The target is a response regulator from Geminicoccus.

Target sequence: MTLGSAELVILLVEDDPIILLDTSMTLHRLGAGRVDAALTLAEAEAFVNRQRPTVAVMDIELRDGTSFPLADRLQREGTACVFTTGHGAELPIPPDLKDLPIIAKPYDPEQLLLVLKPYLDRKAS

Starting binder: SSSFIREIRRILRENADNLILSFLFLLSFLRERFGVPFPPEVVKMVERAFEEASEKEQRRLISQLLSLLERYERRAA

The predicted pose of the binder on its target:
């Protein structure tokens, strides 16, 4: 199963550089057309100010804050959002965001693909 | 396959004082050994993050990258 389209833009927001690398390589192998990466919320916000991703995959907690305000913005702008979370960290998720998919780290490539596929089918079809 | 990882660990111990070289060595192994798409912009971001990190964090990232190589080696077996 592949992601399928060169025109899909995935924004990956992850402050662990090795997880960022692994996930980026995995998404490219699965056929993502473009993966744009950010190690901080500030980098992610700069990207979103210039472009709208098709899907955003975001850590809930980053060293420069939580991704909740960025997710709220992206959701209002029509971008599909998926959260990732580390072990043991439980933050209250704002009510407007509580139905977004959450993937616990460590996750495998097949889990990531299955979570992303429904969102990508809406854009690709 | 386990002898391959043992050899990499030996090389890392021999170059323990050159953390940047060790990290770049592991990245090159990942690309060459496993044929994984190598996303150059992400790699540049990762290299910059490594260079800006404290020595303690650099050692953690090297260990984590080695663990990633070990996982990819197991999947190839």
């Amino acid at each position: 199963m592949t992601l399928g389209s060169a025109e899909l833009v995935i924004l990956l927001v992850e402050d662990d550089p090795i997880i960022l690398l692994d996930t980026s390589m995995t998404l490219h192998r699965l056929g993502a057309g473009r993966v744009d990466a950010a190690l901080t919320l500030a980098e992610a916000e700069a990207f979103v100010n210039r472009q709208r991703p098709t899907v955003a995959v975001m850590d809930i907690e980053l060293r420069d804050g939580t991704s909740f305000p960025l997710a709220d913005r992206l959701q209002r702008e029509g971008t599909a959002c998926v959260f990732t979370t580390g072990h043991g960290a439980e933050l209250p998720i704002p009510p407007d965001l509580k139905d977004l998919p959450i993937i616990a780290k460590p996750y495998d490539p097949e889990q990531l693909l299955l979570v992303l596929k429904p969102y990508l089918d809406r854009k690709a079809s | 396959s386990s002898s391959f990882i043992r050899e990499i660990r030996r090389i890392l111990r021999e170059n323990a004082d050159n953390l940047i070289l060790s990290f770049l060595f592991l990245l090159s192994f990942l690309r060459e050994r496993f044929g994984v798409p190598f996303p150059p912009e992400v790699v540049k971001m990762v290299e910059r993050a490594f260079e800006e990190a404290s020595e303690k964090e650099q050692r953690r990232l090297i260990s984590q990258l080695l663990s990633l190589l070990e996982r990819y080696e197991r999947r190839a077996a």

All structures and binding outcomes here come from computed models of the complex, and none is measured.

The first candidate carries V46Q, L61M and L68K. In the starting binder, Val46 rests on target Pro17, Leu61 on Pro17 and Ile18, and Leu68 on Ile18 and Asp22. If tested, it should come out far behind the starting design, which remains the incumbent. No reliable complex emerges, so there are no new contacts to read. Polar side chains may suit the nonpolar Pro17 and Ile18 patch poorly.

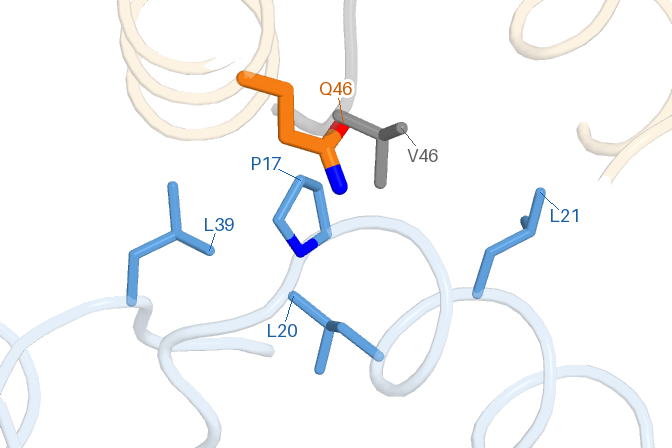
V46Q with target Pro17, Leu20, Leu21 and Leu39; the old side chain is gray, the new one orange and the target's residues blue. Here and below, any dashes link polar atoms that lie close in one sampled model; a bond that most other predictions lack is treated as absent in the text.

Next come P37N, A49M and Y72R. Binder Pro37 grazes target Met25 and His28, Ala49 sits on Pro17, and Tyr72 hydrogen-bonds to Asp22 while leaning on Met25. Predicted verdict: a large loss. Arg72 makes a salt bridge to target Asp22 and a hydrogen bond to Thr26, but also approaches Arg29, where repulsion may offset those gains. Met49 adds target Leu39, and Asn37 only brushes His28.

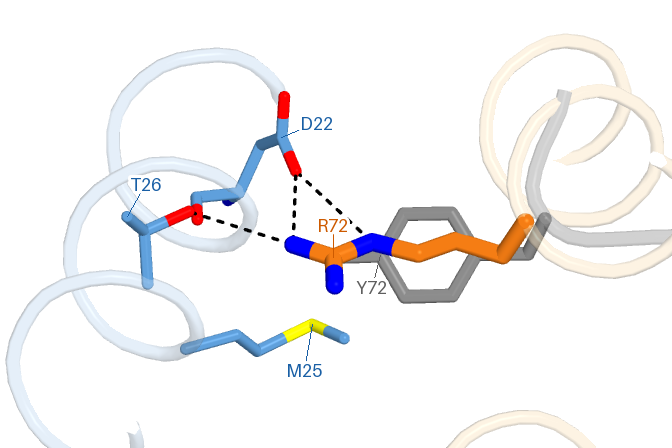
Y72R with target Asp22, Met25 and Thr26.

V42N, V43F and V46F alter the binder's third helix. Val42 lies against target Leu20, Leu21 and Ser24, Val43 skims Leu21, and Val46 meets Pro17. The swaps leave the modelled hold on the target about as it was, and the incumbent stays. Asn42 hydrogen-bonds to the backbone of target Ala37, Phe46 covers Pro17, Leu20 and Leu21, and Phe43 finds no lasting partner. The ring at 46 may replace the packing given up at 42.

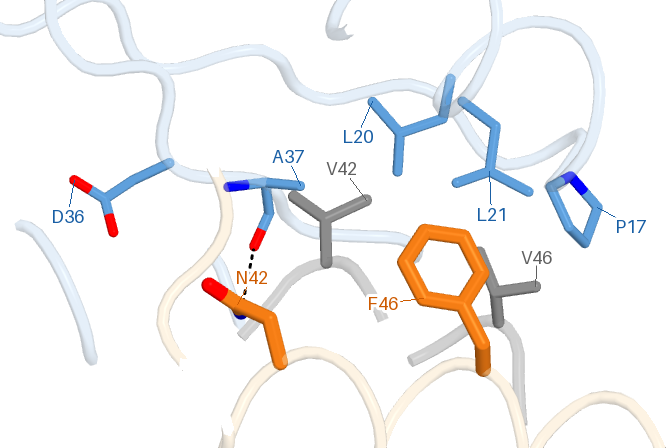
V42N and V46F with target Pro17, Leu20, Leu21 and Ala37, the old binder overlaid on the new pose.

P37L, A49L and Q64N follow. Binder Pro37 lightly touches target Met25 and His28, Ala49 contacts Pro17, and Gln64 hydrogen-bonds to Asp16 while resting on Ile18. The variant is predicted to be strongly detrimental. It has no dependable placement on the target, so contacts cannot explain the loss.

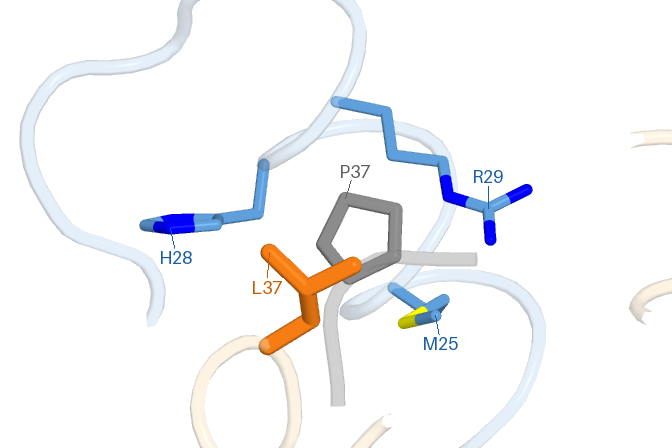
P37L with target Met25, His28 and Arg29.

The next candidate combines M45R, A49P and L65F. Binder Met45 spans target Ala37, Ala38 and Leu39, Ala49 meets Pro17, and Leu65 meets Ile18. Predicted binding deteriorates sharply. The new contacts look reasonable: Arg45 forms a salt bridge with target Glu43, Pro49 touches Leu39, and Phe65 reaches Ile18 and Leu21. One suspect is the proline, which lacks the backbone hydrogen-bond donor that a helix normally uses.

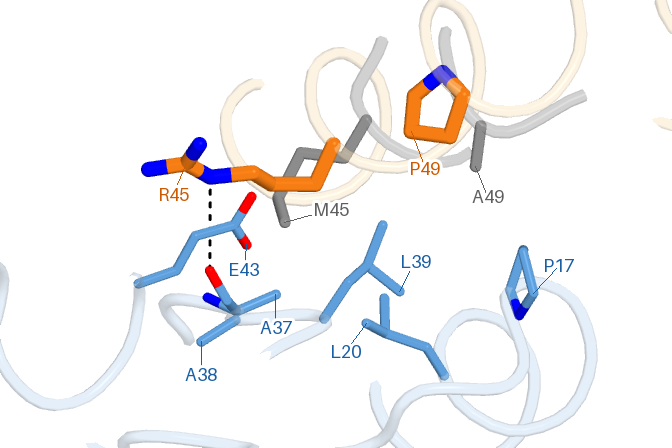
M45R and A49P with target Pro17, Ala37, Leu39 and Glu43.

M45R returns alongside F50V and Q64R. Binder Met45 covers target Ala37 through Leu39, Phe50 has no regular target partner, and Gln64 engages Asp16 and Ile18. In a test, this candidate should finish ahead, and it becomes the incumbent with all three swaps. Arg45 pairs with target Glu43 and Arg64 with Asp16, each retaining nonpolar contacts, while Val50 stays off the interface. Matching two acidic residues with positive charges plausibly helps, though no swap is isolated. The previous loss now looks unlikely to stem from M45R alone.

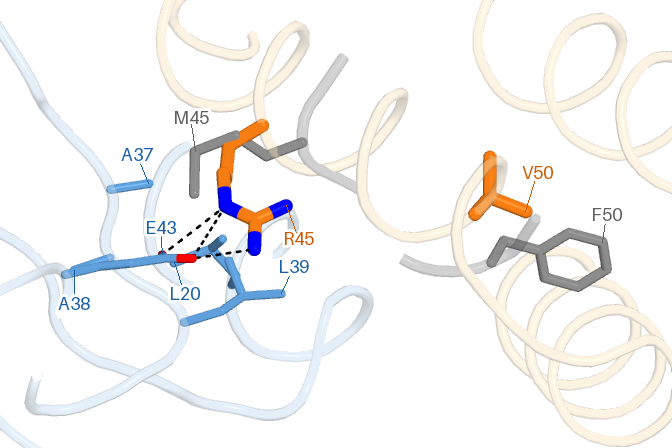
M45R and F50V with target Ala37, Ala38, Leu39 and Glu43.

R45I, A49R and L61V are made on this new incumbent. Its Arg45 bridges to target Glu43 and touches Ala37 and Leu39, Ala49 grazes Pro17 and Leu39, and Leu61 covers Pro17 and Ile18. Computed verdict: a large loss. Ile45 keeps only target Leu39, Val61 keeps only Ile18, and Arg49 lands near target Arg63. A lost salt bridge, thinner packing and charge repulsion could all contribute.

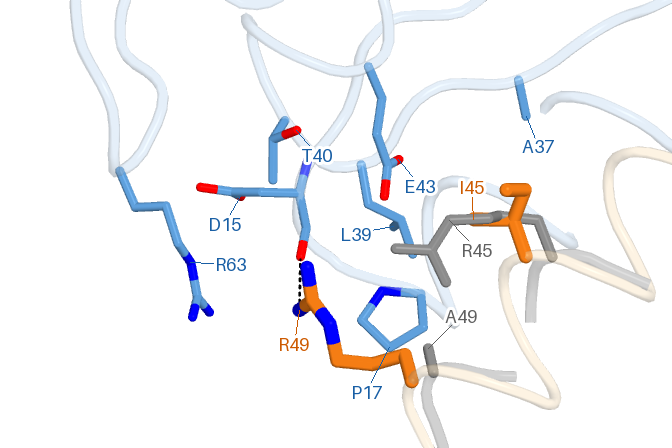
R45I and A49R with target Ala37, Leu39, Glu43 and Arg63.

P37H, P39Y and V42L change the binder's loop and the helix after it. Pro37 lies on target Met25 and His28, Pro39 on Ser24 and Val35, and Val42 among Leu20, Leu21, Ser24 and Val35. The swaps leave the predicted hold looser than the incumbent's. His37 disengages, Tyr39 moves to target Arg34, and Leu42 to Ala37. The larger side chains may not fit together where the compact ones sit.

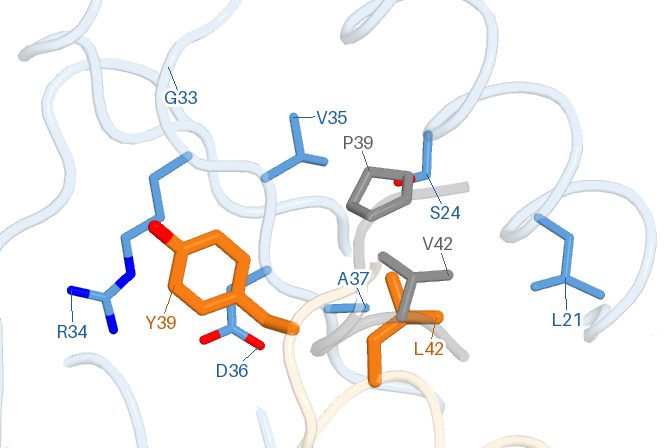
V42L and P39Y with target Ser24, Arg34, Val35 and Ala37.

Next are P39V, E41R and L68K. Binder Pro39 touches target Ser24 and Val35, Glu41 sits by the similarly charged Asp36, and Leu68 meets Ile18 and Asp22. The variant is predicted to be inconsequential and is not kept. Val39 rests on target Ser24 and His28. Arg41 pairs with target Asp36 but nears Arg34, and Lys68 gains a salt bridge to Asp22 as binder Arg71 loses its own. The electrostatic gains and costs seem to cancel.

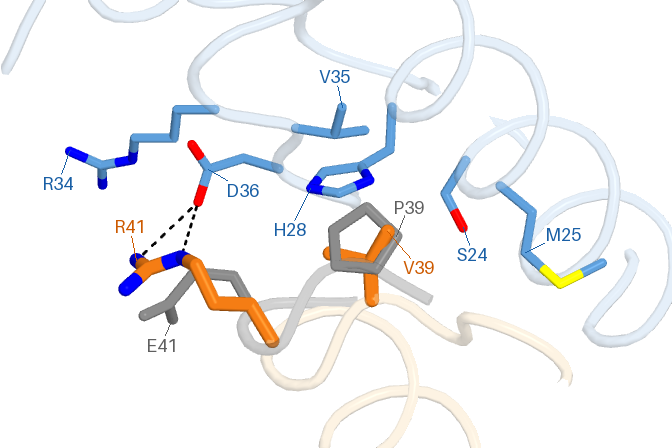
P39V and E41R with target Ser24, His28, Arg34 and Asp36.

F38L, R45W and R71N come together. Binder Phe38 lies over target Leu21 and Met25, while Arg45 and Arg71 form salt bridges to Glu43 and Asp22, respectively. Modelled binding deteriorates greatly. The binder shifts, leaving Leu38 on target Leu21, Trp45 on Leu39 and Asn71 without a stable partner. Removing two salt bridges while shrinking the loop's aromatic residue probably costs more than the tryptophan returns.

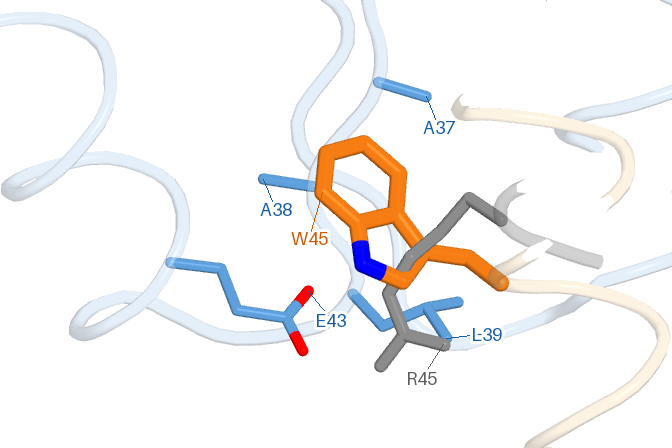
R45W with target Ala37, Ala38, Leu39 and Glu43.

The next swaps are R48K, L61T and L65F. Binder Arg48 just reaches target Glu43, Leu61 covers Pro17 and Ile18, and Leu65 adjoins Ile18. If tested, this candidate should trail the incumbent by a wide margin. Lys48 is out of contact, Thr61 loses target Pro17, and Phe65 adds Leu21. Like valine, threonine may be too short at 61, although L65F has also appeared in an earlier large loss.

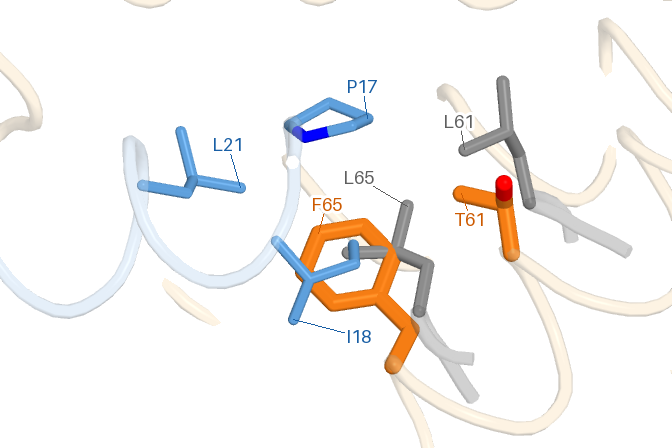
L61T and L65F with target Pro17, Ile18 and Leu21.

P39L, V42T and R45F follow. Binder Pro39 and Val42 share target Ser24 and Val35, Val42 also meets Leu20 and Leu21, and Arg45 engages Ala37, Leu39 and Glu43. Predicted verdict: a gain, and all three swaps enter the incumbent. Binder Leu39 now lies on target Asp36 and Phe47, Phe45 on Glu43 and Phe47, and Thr42 hydrogen-bonds to the Ala37 backbone. Binder Glu41 also escapes the like charge of target Asp36. Covering Phe47 and bonding to the strand may together outweigh the surrendered salt bridge.

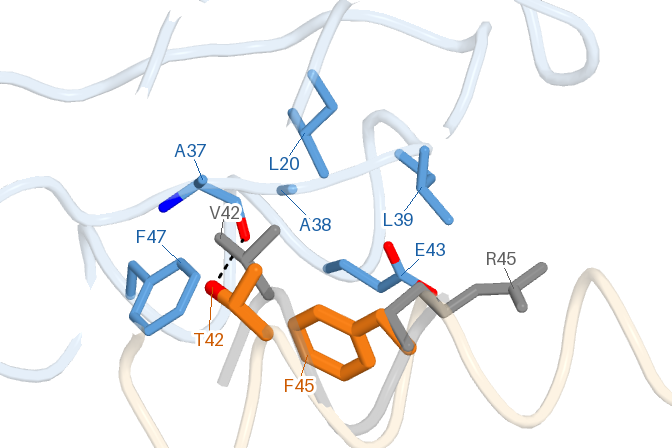
V42T and R45F with target Ala37, Glu43 and Phe47, the old binder overlaid on the new pose.

P37V, A49V and L61I are tried on that background. Binder Pro37 rests on target His28, Ala49 skims Pro17 and Leu39, and Leu61 covers Pro17 and Ile18. The variant is computed to be highly detrimental. No trustworthy pose is available to explain why. All three replacements are nonpolar but branch close to the backbone, which may be unfavorable at the helical positions 49 and 61.

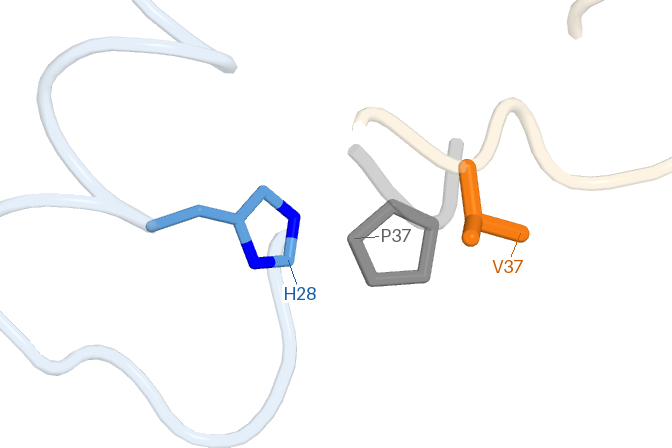
P37V with target His28, the variant overlaid on the earlier design's pose.

Another candidate carries E41S, E57K and Y72H. Binder Glu41 now touches target Phe47 and pairs with Arg50, Glu57 has no consistent contact, and Tyr72 bonds to the side chain and backbone of Asp22 while resting on Met25. Expected binding deteriorates steeply. Ser41 disengages, Lys57 approaches target Arg63, and His72 bonds to Asp22 and Arg29 but misses the backbone. Binder Leu39 and Phe45 both leave target Phe47, suggesting that this side of the interface comes loose.

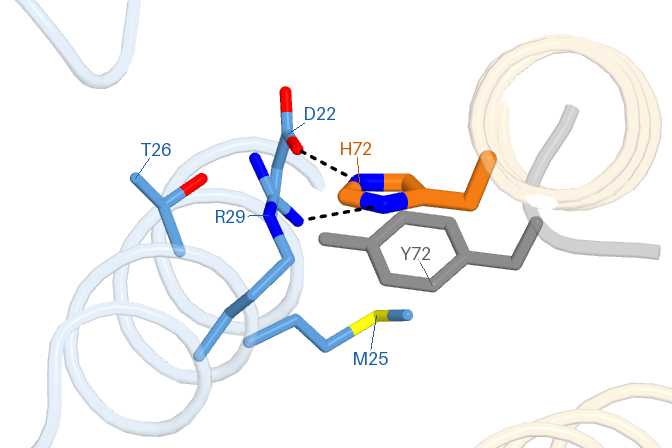
Y72H with target Asp22, Met25, Thr26 and Arg29.

Next come F38S, L61R and R71T. Binder Phe38 spans target Leu21, Ser24 and Met25, Leu61 sits on Pro17 and Ile18, and Arg71 pairs with Asp22. The swaps leave the predicted hold far looser. The model cannot place the binder with confidence; losing two hydrophobic side chains and a salt bridge at once is a plausible cause.

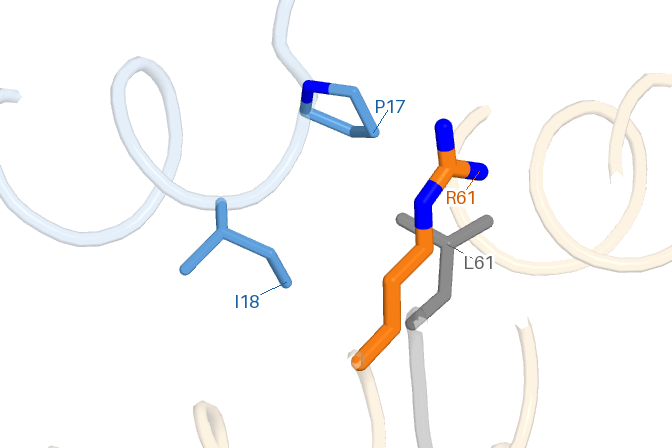
L61R with target Pro17 and Ile18.

E41S reappears with R64Q and L68M. Binder Glu41 engages target Phe47 and Arg50, Arg64 pairs with Asp16 while touching Ile18, and Leu68 meets Asp22. The predicted verdict on this variant is detrimental. Met68 spreads over target Leu21, Asp22 and Met25, but Ser41 has no partner and Gln64 keeps only Ile18. Although binder Arg60 picks up target Asp16, this apparently fails to repay the lost salt bridges and the hydrogen bond that binder Thr42 also gives up.

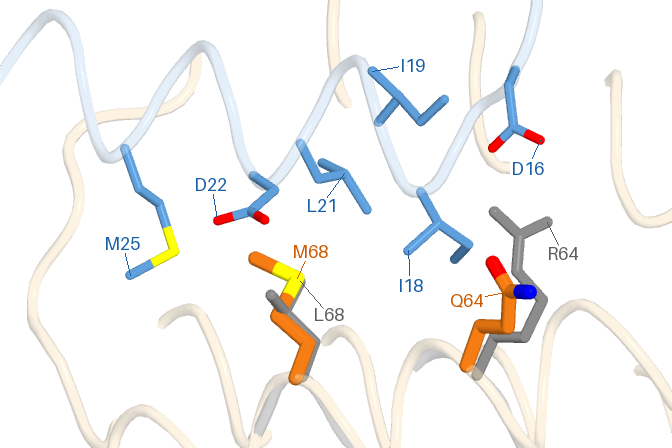
L68M and R64Q with target Asp16, Ile18, Leu21, Asp22 and Met25.

F23I, E41W and F45M follow. Binder Phe23 touches target Ile18, Glu41 meets Phe47 and Arg50, and Phe45 lies on Glu43 and Phe47. A test should put this candidate far behind the incumbent. The binder settles differently, with Ile23 out of contact, Trp41 on target Ala37 and Met45 on target Leu39. Neither of the latter swaps reaches Phe47, which may account for part of the loss.

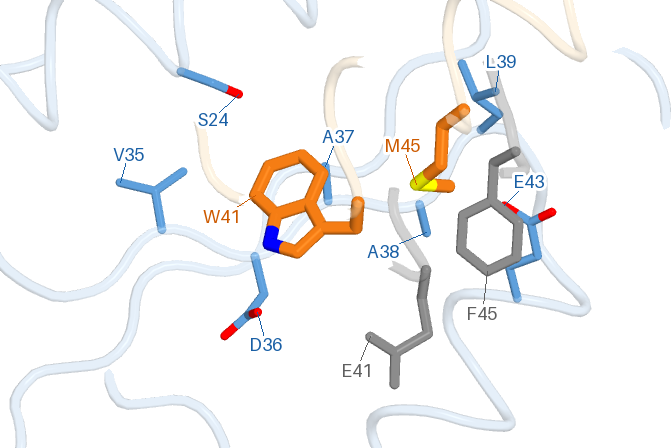
F45M and E41W with target Asp36, Ala37, Leu39 and Glu43.

L61V, R71H and Y72F all fall in the binder's fourth helix. Leu61 covers target Pro17 and Ile18, Arg71 and Tyr72 both bond to Asp22, and Tyr72 also touches Met25. Modelled verdict: a large loss. With no convincing complex, the reason is a chemical guess: phenylalanine lacks the hydroxyl and histidine is mostly uncharged, so target Asp22 may lose both partners just as position 61 shrinks.

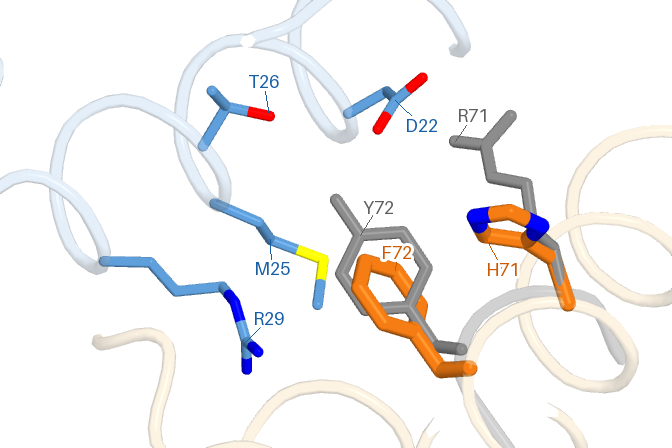
Y72F and R71H with target Asp22, Met25 and Arg29, the variant overlaid on the earlier design's pose.

The next candidate has T42V, F45Y and A49E. Binder Thr42 bonds to the backbone of target Ala37, Phe45 rests on Glu43 and Phe47, and Ala49 grazes Pro17 and Leu39. Predicted binding deteriorates severely. Val42 turns to target Leu21, Tyr45 moves to Pro17 and Leu39, and Glu49 finds no partner. The binder's own Leu39 leaves target Asp36 and Phe47. Valine resembles threonine without the hydroxyl, so the hydrogen bond may help position this region, though the other swaps cloud that reading.

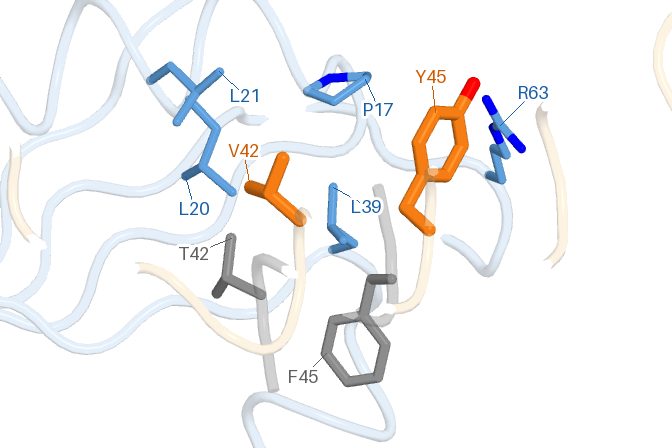
F45Y and T42V with target Pro17, Leu21 and Leu39, the old binder overlaid on the new pose.

The best design overall is the incumbent carrying P39L, V42T, M45F, F50V and Q64R relative to the start. It is predicted to bind far better than the starting binder, with a confidently modelled interface.

Final binder: SSSFIREIRRILRENADNLILSFLFLLSFLRERFGVPFLPETVKFVERAVEEASEKEQRRLISRLLSLLERYERRAA

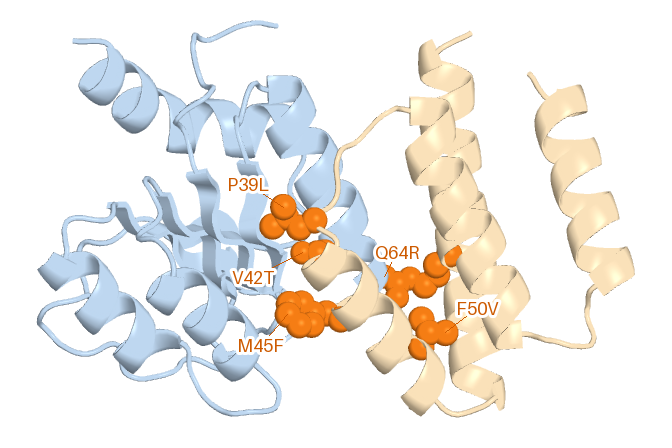
The whole final complex, with the target pale blue, the binder pale orange and side chains that differ from the start as orange spheres.

Because swaps always come in groups, the preferences of single positions are inferences. The predictions favor a hydrophobic cover for the target helix bearing Pro17, Ile18, Leu21 and Met25. Binder Phe23, Leu61 and Leu65 gather around Ile18, binder Leu27, Phe38 and Val46 around Leu21, and binder Leu30, Phe34 and Val36 around Met25. Beside that cover, they favor complementary polar groups: binder Arg64 for target Asp16, binder Arg71 and Tyr72 for target Asp22, and binder Glu41 for target Arg50. Toward the target's strand and Phe47, the favored binder combination is leucine at 39, phenylalanine at 45 and a small hydrogen-bonding residue at 42 that reaches the backbone of target Ala37.

The predictions argue against replacing binder Leu61, Ala49, Phe38, Arg71 or Tyr72, since every candidate that does so falls far behind, and those replacing Pro37 also lose. They likewise give no support to placing positive charges near target Arg29, Arg34 or Arg63, or to adding a salt bridge that merely displaces an existing one.